Fitting a nanobody to ribosome-binding factor A

A surface that mixes charged side chains, exposed backbone and nonpolar patches asks a binder to pair polar groups and cover greasy ones without crowding either. The site on bacterial ribosome-binding factor A was such a surface, spread over helices, strands and loops. Nothing was tested at the bench: all structures and effects on binding were computed.

The target sequence was: MADRDRKNLKFANILKYQITQIIQKELSDPRIGFITITNIKISSDRRRATVYVSILGDEKQKKESLKGLTSAAGFIRHTLSRKIETRFTPEIEFIEDINPATRVEEILREIEGSKEQ

The starting nanobody sequence was: DVQLVESGGGLVQPGGSLRLSCAASGRTISNFNMGWFRQAPGKEREFVVAINPRGSTADAVSLEGRFTISRDNAKNTVYLQINSLRPEDTAVYYCASQDILSAVNFPGPGDIDYWGQGTLVTVSS

The predicted pose of the binder on its target:
């Protein structure tokens, strides 16, 4: 049980590395702005991957970036299948991570709260 | 390791322009998010502008587009063009870099891998 979770975490890290490289080096869509992959969640069967992105910009720029990423999802999946050694290349979905700094701050608050208790 | 050395700071008049340079060494910046932060006296270091490896840029909304970043990967150098300078732009300007493979969020200074020592920009009032 813990072994499958460790393998999925390793796989998510591989996906983060490869998807980041594809976005930065192989996409030319001008709608895609300054984005950072903040997290990837993989379904238990590894058939779907949800890629959380932080996007710098106003609301219009954020919407355009998501449209560009979504339209590129098939290309990213195809390119990924050539770069990774896996039985299945997951379907890729992009979702905005609205408060990525809040996630780090929340972890820090939990640590500080534990010290208080 | 990456070393970042800023240059081009100095005294300028309001309404003027200035171009800062950030020379990187140790590693090529081609896989780094690059950016500029600034710190005015008595204030916290704040985000100014960033550029990623594909050339997309983002800036702090409060700066009204007066700050433009560019990169020259062949020279391993990043530039900051500052236009329409105002006295409130007086600050130490820091070059920052972040490896895209470990990035979580850029405008947060806690996720910056390397900082320069800074270059002072003074706008007379």
């Amino acid at each position: 049980m813990a072994d499958r979770d460790r393998k999925n975490l390793k796989f998510a890290n591989i996906l983060k590395y490869q998807i980041t490289q594809i976005i930065q080096k192989e996409l030319s869509d001008p709608r895609i702005g300054f984005i950072t992959i903040t997290n990837i969640k993989i379904s238990s069967d590894r058939r779907r991957a949800t890629v959380y992105v932080s996007i710098l910009g106003d609301e219009k720029q954020k919407k355009e970036s998501l449209k560009g990423l979504t339209s590129a999802a098939g290309f990213i999946r195809h390119t990924l299948s050539r770069k990774i050694e896996t039985r299945f290349t997951p379907e890729i979905e992009f979702i905005e991570d609205i408060n990525p700094a809040t996630r780090v701050e929340e972890i820090l608050r939990e640590i500080e709260g534990s010290k208080e208790q | 390791d990456v070393q970042l050395v800023e240059s081009g700071g100095g005294l300028v008049q309001p309404g003027g322009s200035l171009r800062l340079s950030c020379a990187a060494s140790g590693r090529t910046i081609s896989n780094f998010n690059m950016g500029w932060f600034r710190q005015a006296p008595g204030k916290e270091r704040e985000f100014v502008v960033a550029i990623n490896p594909r050339g997309s840029t983002a800036d702090a909304v409060s700066l009204e587009g007066r700050f433009t970043i560019s990169r020259d990967n062949a020279k391993n150098t990043v530039y900051l063009q500052i236009n329409s300078l105002r006295p409130e732009d007086t600050a130490v300007y820091y070059c920052a870099s972040q490896d895209i493979l470990s990035a979580v969020n850029f405008p947060g200074p806690g996720d910056i891998d390397y900082w320069g020592q800074g270059t002072l920009v003074t706008v007379s009032s």

Residues were numbered sequentially along each chain, not by an antibody scheme. All mutations were in the nanobody, and each mutant was built from and compared with the incumbent, the best design up to that point.

The first mutant combined A50M, N52Y, A58V and F106H. All four original residues lay against target F34, and A58 also met target L56. Computed binding fell sharply, and no reliable pose emerged. Rebuilding so much of the pocket around one aromatic ring probably spoiled its fit, although no single mutation could be blamed.

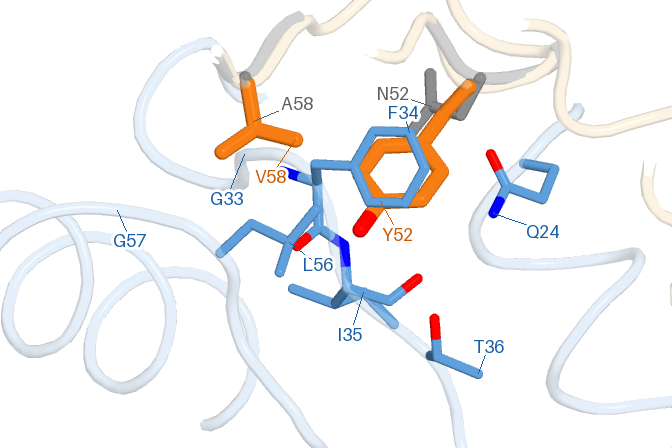
N52Y and A58V near target F34 and L56, overlaid on the incumbent's pose, with old side chains gray, new ones orange and target residues blue. Here and below, any dashes link polar atoms that lie close in one sampled model; only those that persist from model to model count as bonds in the text.

N31D altered a CDR1 residue that hydrogen-bonded to target K25. It was predicted to stabilize the complex, and the mutant became the incumbent. D31 formed a salt bridge with that lysine, while binder R54 rearranged its contacts, gaining hydrogen bonds to target Q24 and the G33 backbone. A carboxylate of nearly the same shape as the amide likely suited the positive charge better.

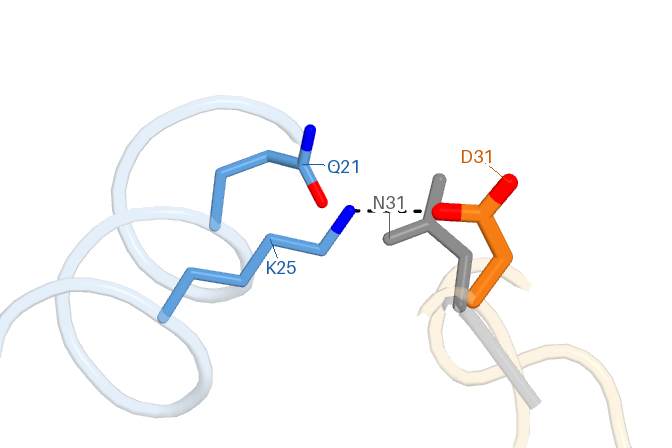
N31D beside target Q21 and K25.

A58L enlarged the CDR2 alanine touching target F34 and L56. The mutation was predicted to be neutral and was not kept. Leucine met the same residues, but the pose shifted, adding a hydrogen bond from binder N52 to the backbone of target I32 and breaking contacts that included the D31 salt bridge. Gains and losses apparently cancelled.

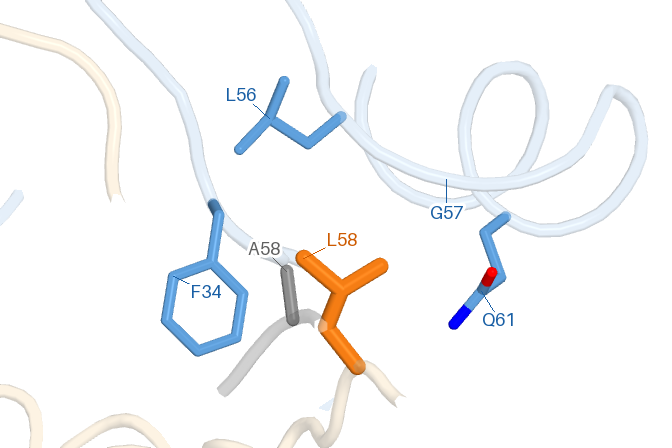
A58L with target F34, L56, G57 and Q61.

The next mutant carried S56K, S102I, V104L and G110N. S56 hydrogen-bonded to the backbone of target I32, V104 rested on target R103, and S102 and G110 grazed that arginine. The result was a large predicted loss. K56 bonded to the backbone of target P30 instead, while all three CDR3 replacements lost touch with R103. Disengagement of that loop was a plausible cause.

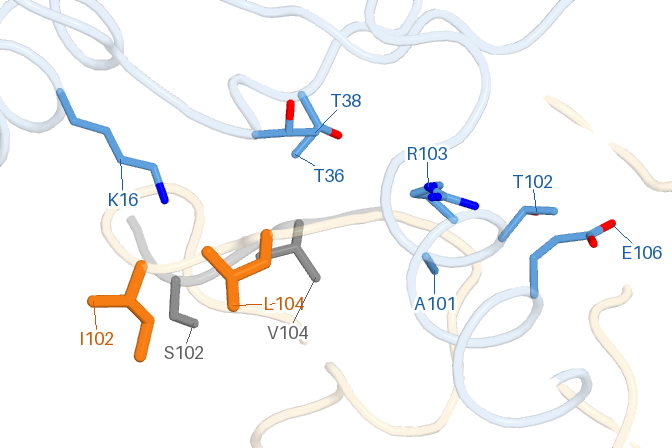
V104L and S102I near target K16, T38 and R103.

F32Y, N33Y, A58L and S102G came together. Target F34 touched N33 and A58, S102 brushed target R103, and F32 had no stable partner. Computed binding went down. Y33 added a hydrogen bond to target Q24, but G102 made no lasting contact, and the pose shifted as with A58L alone, losing the D31 salt bridge. Since A58L had been neutral by itself, the other mutations probably contributed.

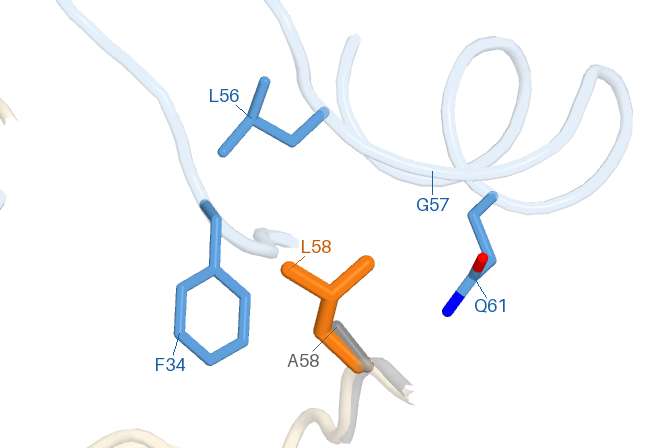
A58L near target F34 and L56, with the old binder overlaid on the new pose.

S102I was then made alone, replacing the serine that skimmed target R103. This mutant was a poorer predicted binder. The isoleucine only brushed target K16, so a nonpolar group may have been left exposed with nothing to pack against.

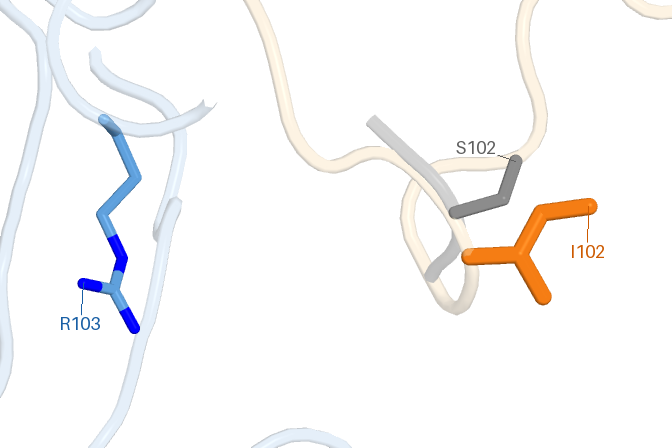
S102I and target R103.

Another mutant joined R54M, A58F, S102Q and G110Q. R54 hydrogen-bonded to target Q24 and the backbone of I23, I32 and G33; A58 lay on target F34 and L56; S102 and G110 barely reached target R103. The set was predicted to be deleterious. F58 kept the alanine's partners, and neither glutamine found a steady one. M54 packed on target I23 and I32 but could not reproduce the arginine's hydrogen bonds, the likeliest source of the loss.

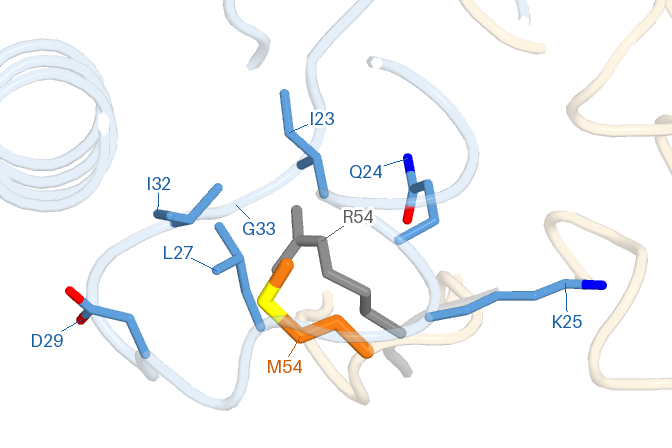
R54M among target I23, Q24, I32 and G33.

S56K was paired with G108N. The serine bonded to the backbone of target I32 and touched G33, whereas the glycine had no steady contact. Computed binding went up, and this mutant became the incumbent. K56 hydrogen-bonded to the backbone of target P30 and lay along P30 and G33, while N108 just reached target T102. Lysine's longer reach may have helped, but neither mutation was tested alone.

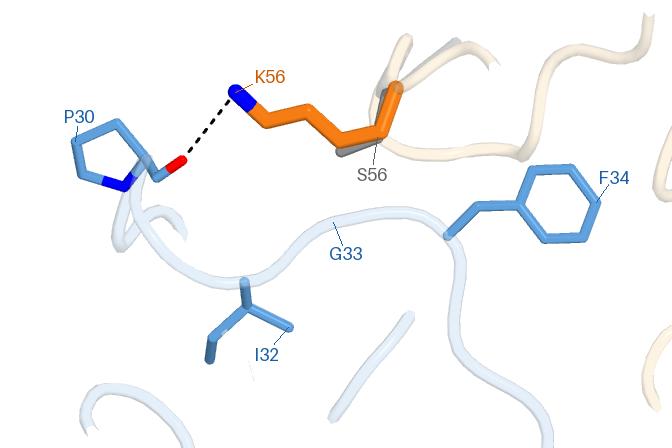
S56K beside target P30, I32, G33 and F34.

S102I was repeated in this background, where the serine had no persistent target contact. It was predicted to destabilize the complex. Isoleucine found no partner either, again suggesting nonpolar surface added without being buried.

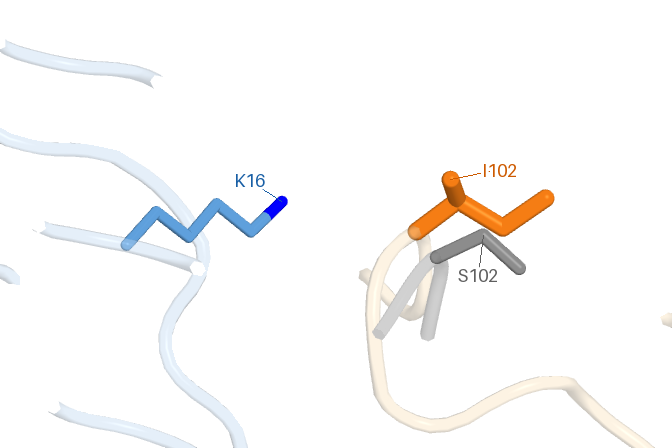
S102I and target K16.

A58L was also revisited, with the alanine now resting on target L56. Computed binding was essentially unchanged, and the incumbent stayed. Leucine packed on target F34 instead, and the pose moved: CDR3 gained hydrogen bonds to target K16 and T36 but lost its contact with Q21. Extra bulk again seemed merely to trade contacts.

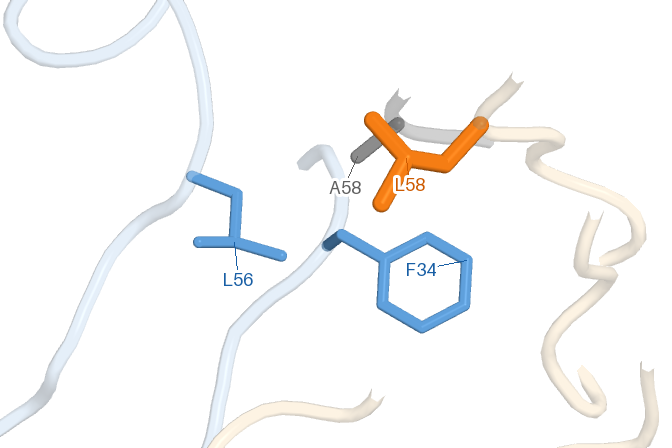
A58L with target F34 and L56.

I51Y, P53A, L101K and A103P were introduced together. P53 packed on target Q24 and L101 on target Y17 and Q21, while I51 grazed target F34 and A103 grazed target K16, T36 and I37. The mutant was a far poorer predicted binder, with no dependable pose. Lysine near target K16 may have been repelled, or moving prolines may have distorted both loops.

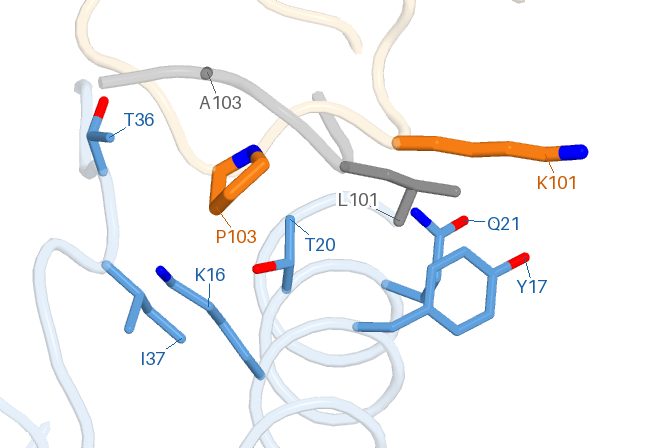
L101K and A103P near target K16, Y17, Q21 and T36.

I51F and R54Y replaced the isoleucine at the edge of target F34 and the arginine bonded to target Q24 and the nearby backbone. They were predicted to destabilize the complex severely, and no pose could be trusted. Like methionine, tyrosine could not supply arginine's array of hydrogen-bond donors, a likely cost, though I51F may have added to it.

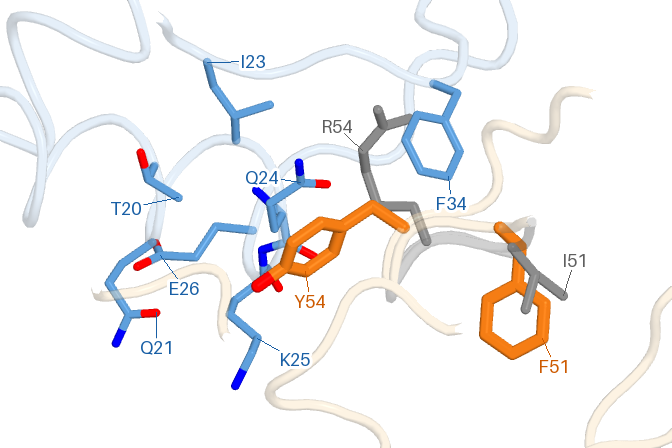
R54Y and I51F near target I23, Q24 and F34, overlaid on the incumbent's pose.

N33D and K56R changed the asparagine on target F34 and the lysine on target P30 and G33. Computed binding dropped steeply. R56 gained backbone hydrogen bonds to target R31 and Q61 and a salt bridge with target E64, but the pose shifted and binder R54 let go of target Q24. That displacement, or the charge of D33 against the F34 ring, may have outweighed the new bonds.

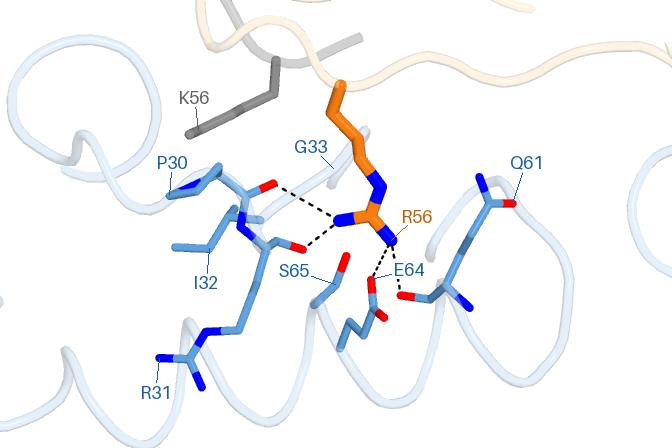
K56R with target P30, R31, Q61 and E64.

N108W put a large ring where asparagine lightly touched target T102. A predicted loss followed. The tryptophan held no steady contact, and the pose moved, with CDR3 gaining target K16, T36 and T38 but losing Q21. The contacts did not clearly explain the decline.

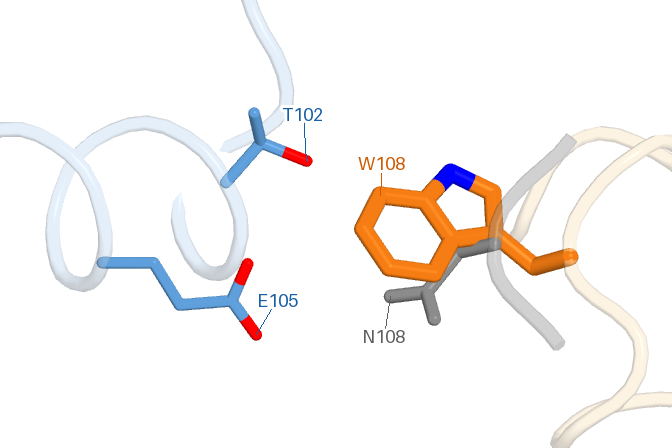
N108W near target T102 and E105.

A103G removed a methyl group that skimmed target K16, T36 and I37. Its predicted effect was negligible, and it was not retained. Glycine stayed near the same residues while its neighbors exchanged contacts, suggesting that the methyl contributed little.

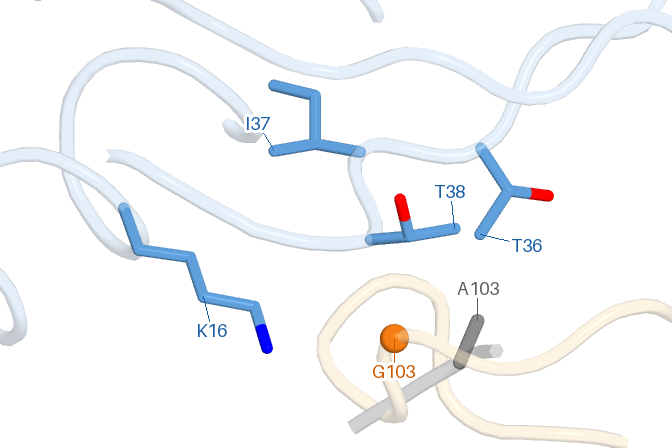
A103G with target K16, T36, I37 and T38.

A50K, I100T, A103E and N105W formed another mutant. A50 packed on target F34 and I100 on target T20 and Q24; A103 lay loosely by target K16, T36 and I37, and N105 by target P100. The combination was predicted to be strongly deleterious and gave no credible pose. Long, charged side chains in place of two interfacial alanines may have been hard to accommodate.

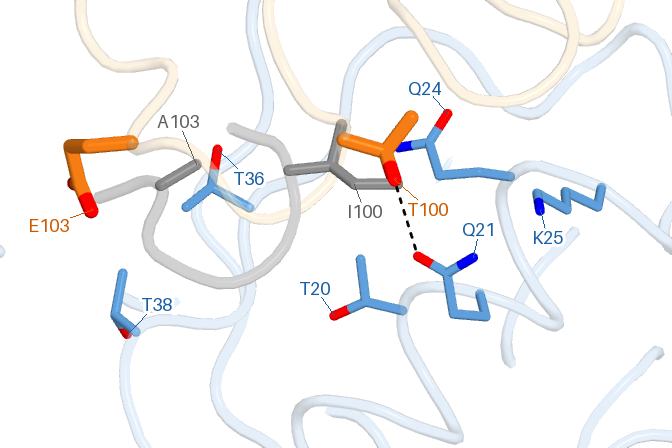
A103E and I100T near target T20, Q24, T36 and T38.

L101T, S102I, V104L and P107K all fell in CDR3. L101 packed on target Y17 and Q21, and P107 on target L56; S102 had no steady partner, and V104 loosely touched a patch including target T38, T102 and E106. The set was predicted to be beneficial and became the incumbent. T101 kept target Y17 and bonded through its backbone to K16, and K107 kept target L56. I102 now packed on target R103, and L104 on target T38, T102 and E106. Because S102I alone had twice lowered computed binding, the accompanying mutations probably reshaped the loop to give isoleucine a partner.

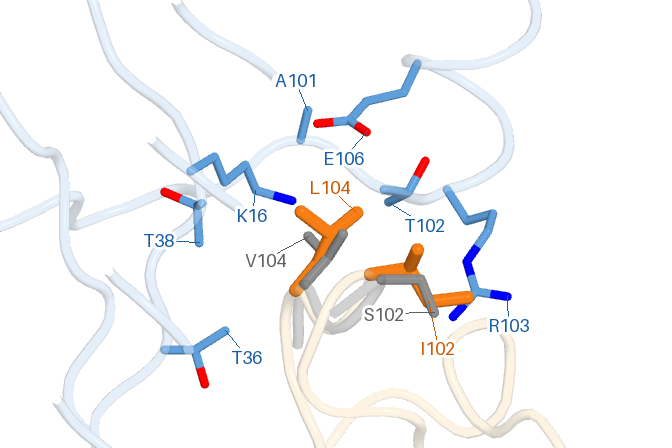
V104L and S102I with target T38, T102, R103 and E106.

That mutant was the best design overall, a far better predicted binder than the start, with a confidently modelled interface. It carried N31D, S56K, L101T, S102I, V104L, P107K and G108N.

Its sequence was: DVQLVESGGGLVQPGGSLRLSCAASGRTISDFNMGWFRQAPGKEREFVVAINPRGKTADAVSLEGRFTISRDNAKNTVYLQINSLRPEDTAVYYCASQDITIALNFKNPGDIDYWGQGTLVTVSS

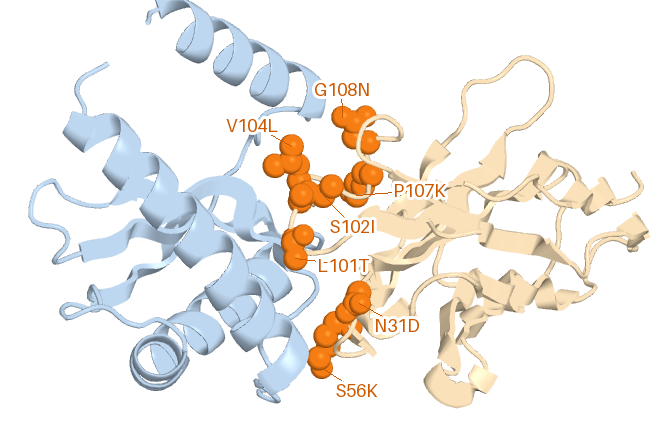
The final complex, with the target pale blue, the binder pale orange and side chains differing from the start as orange spheres.

The predictions favored a binder that enclosed target F34 with N33, A50, N52, A58 and F106, and that offered polar partners nearby: an acid at binder position 31 for target K25, arginine at 54 for target Q24 and the exposed backbone, and lysine at 56 along target P30. In CDR3, the favored design laid I100 on target T20 and Q24, T101 on target Y17, and L104 on target T38, T102 and E106, while I102, D111 and the salt-bridging D113 held target R103.

The predictions argued against replacing binder R54 or rebuilding the pocket around target F34 with bulky or charged residues, although that evidence came from combined mutations. Leucine at binder position 58 brought no predicted benefit, and nonpolar bulk at 102 or 108 was disfavored when it had no target surface to cover.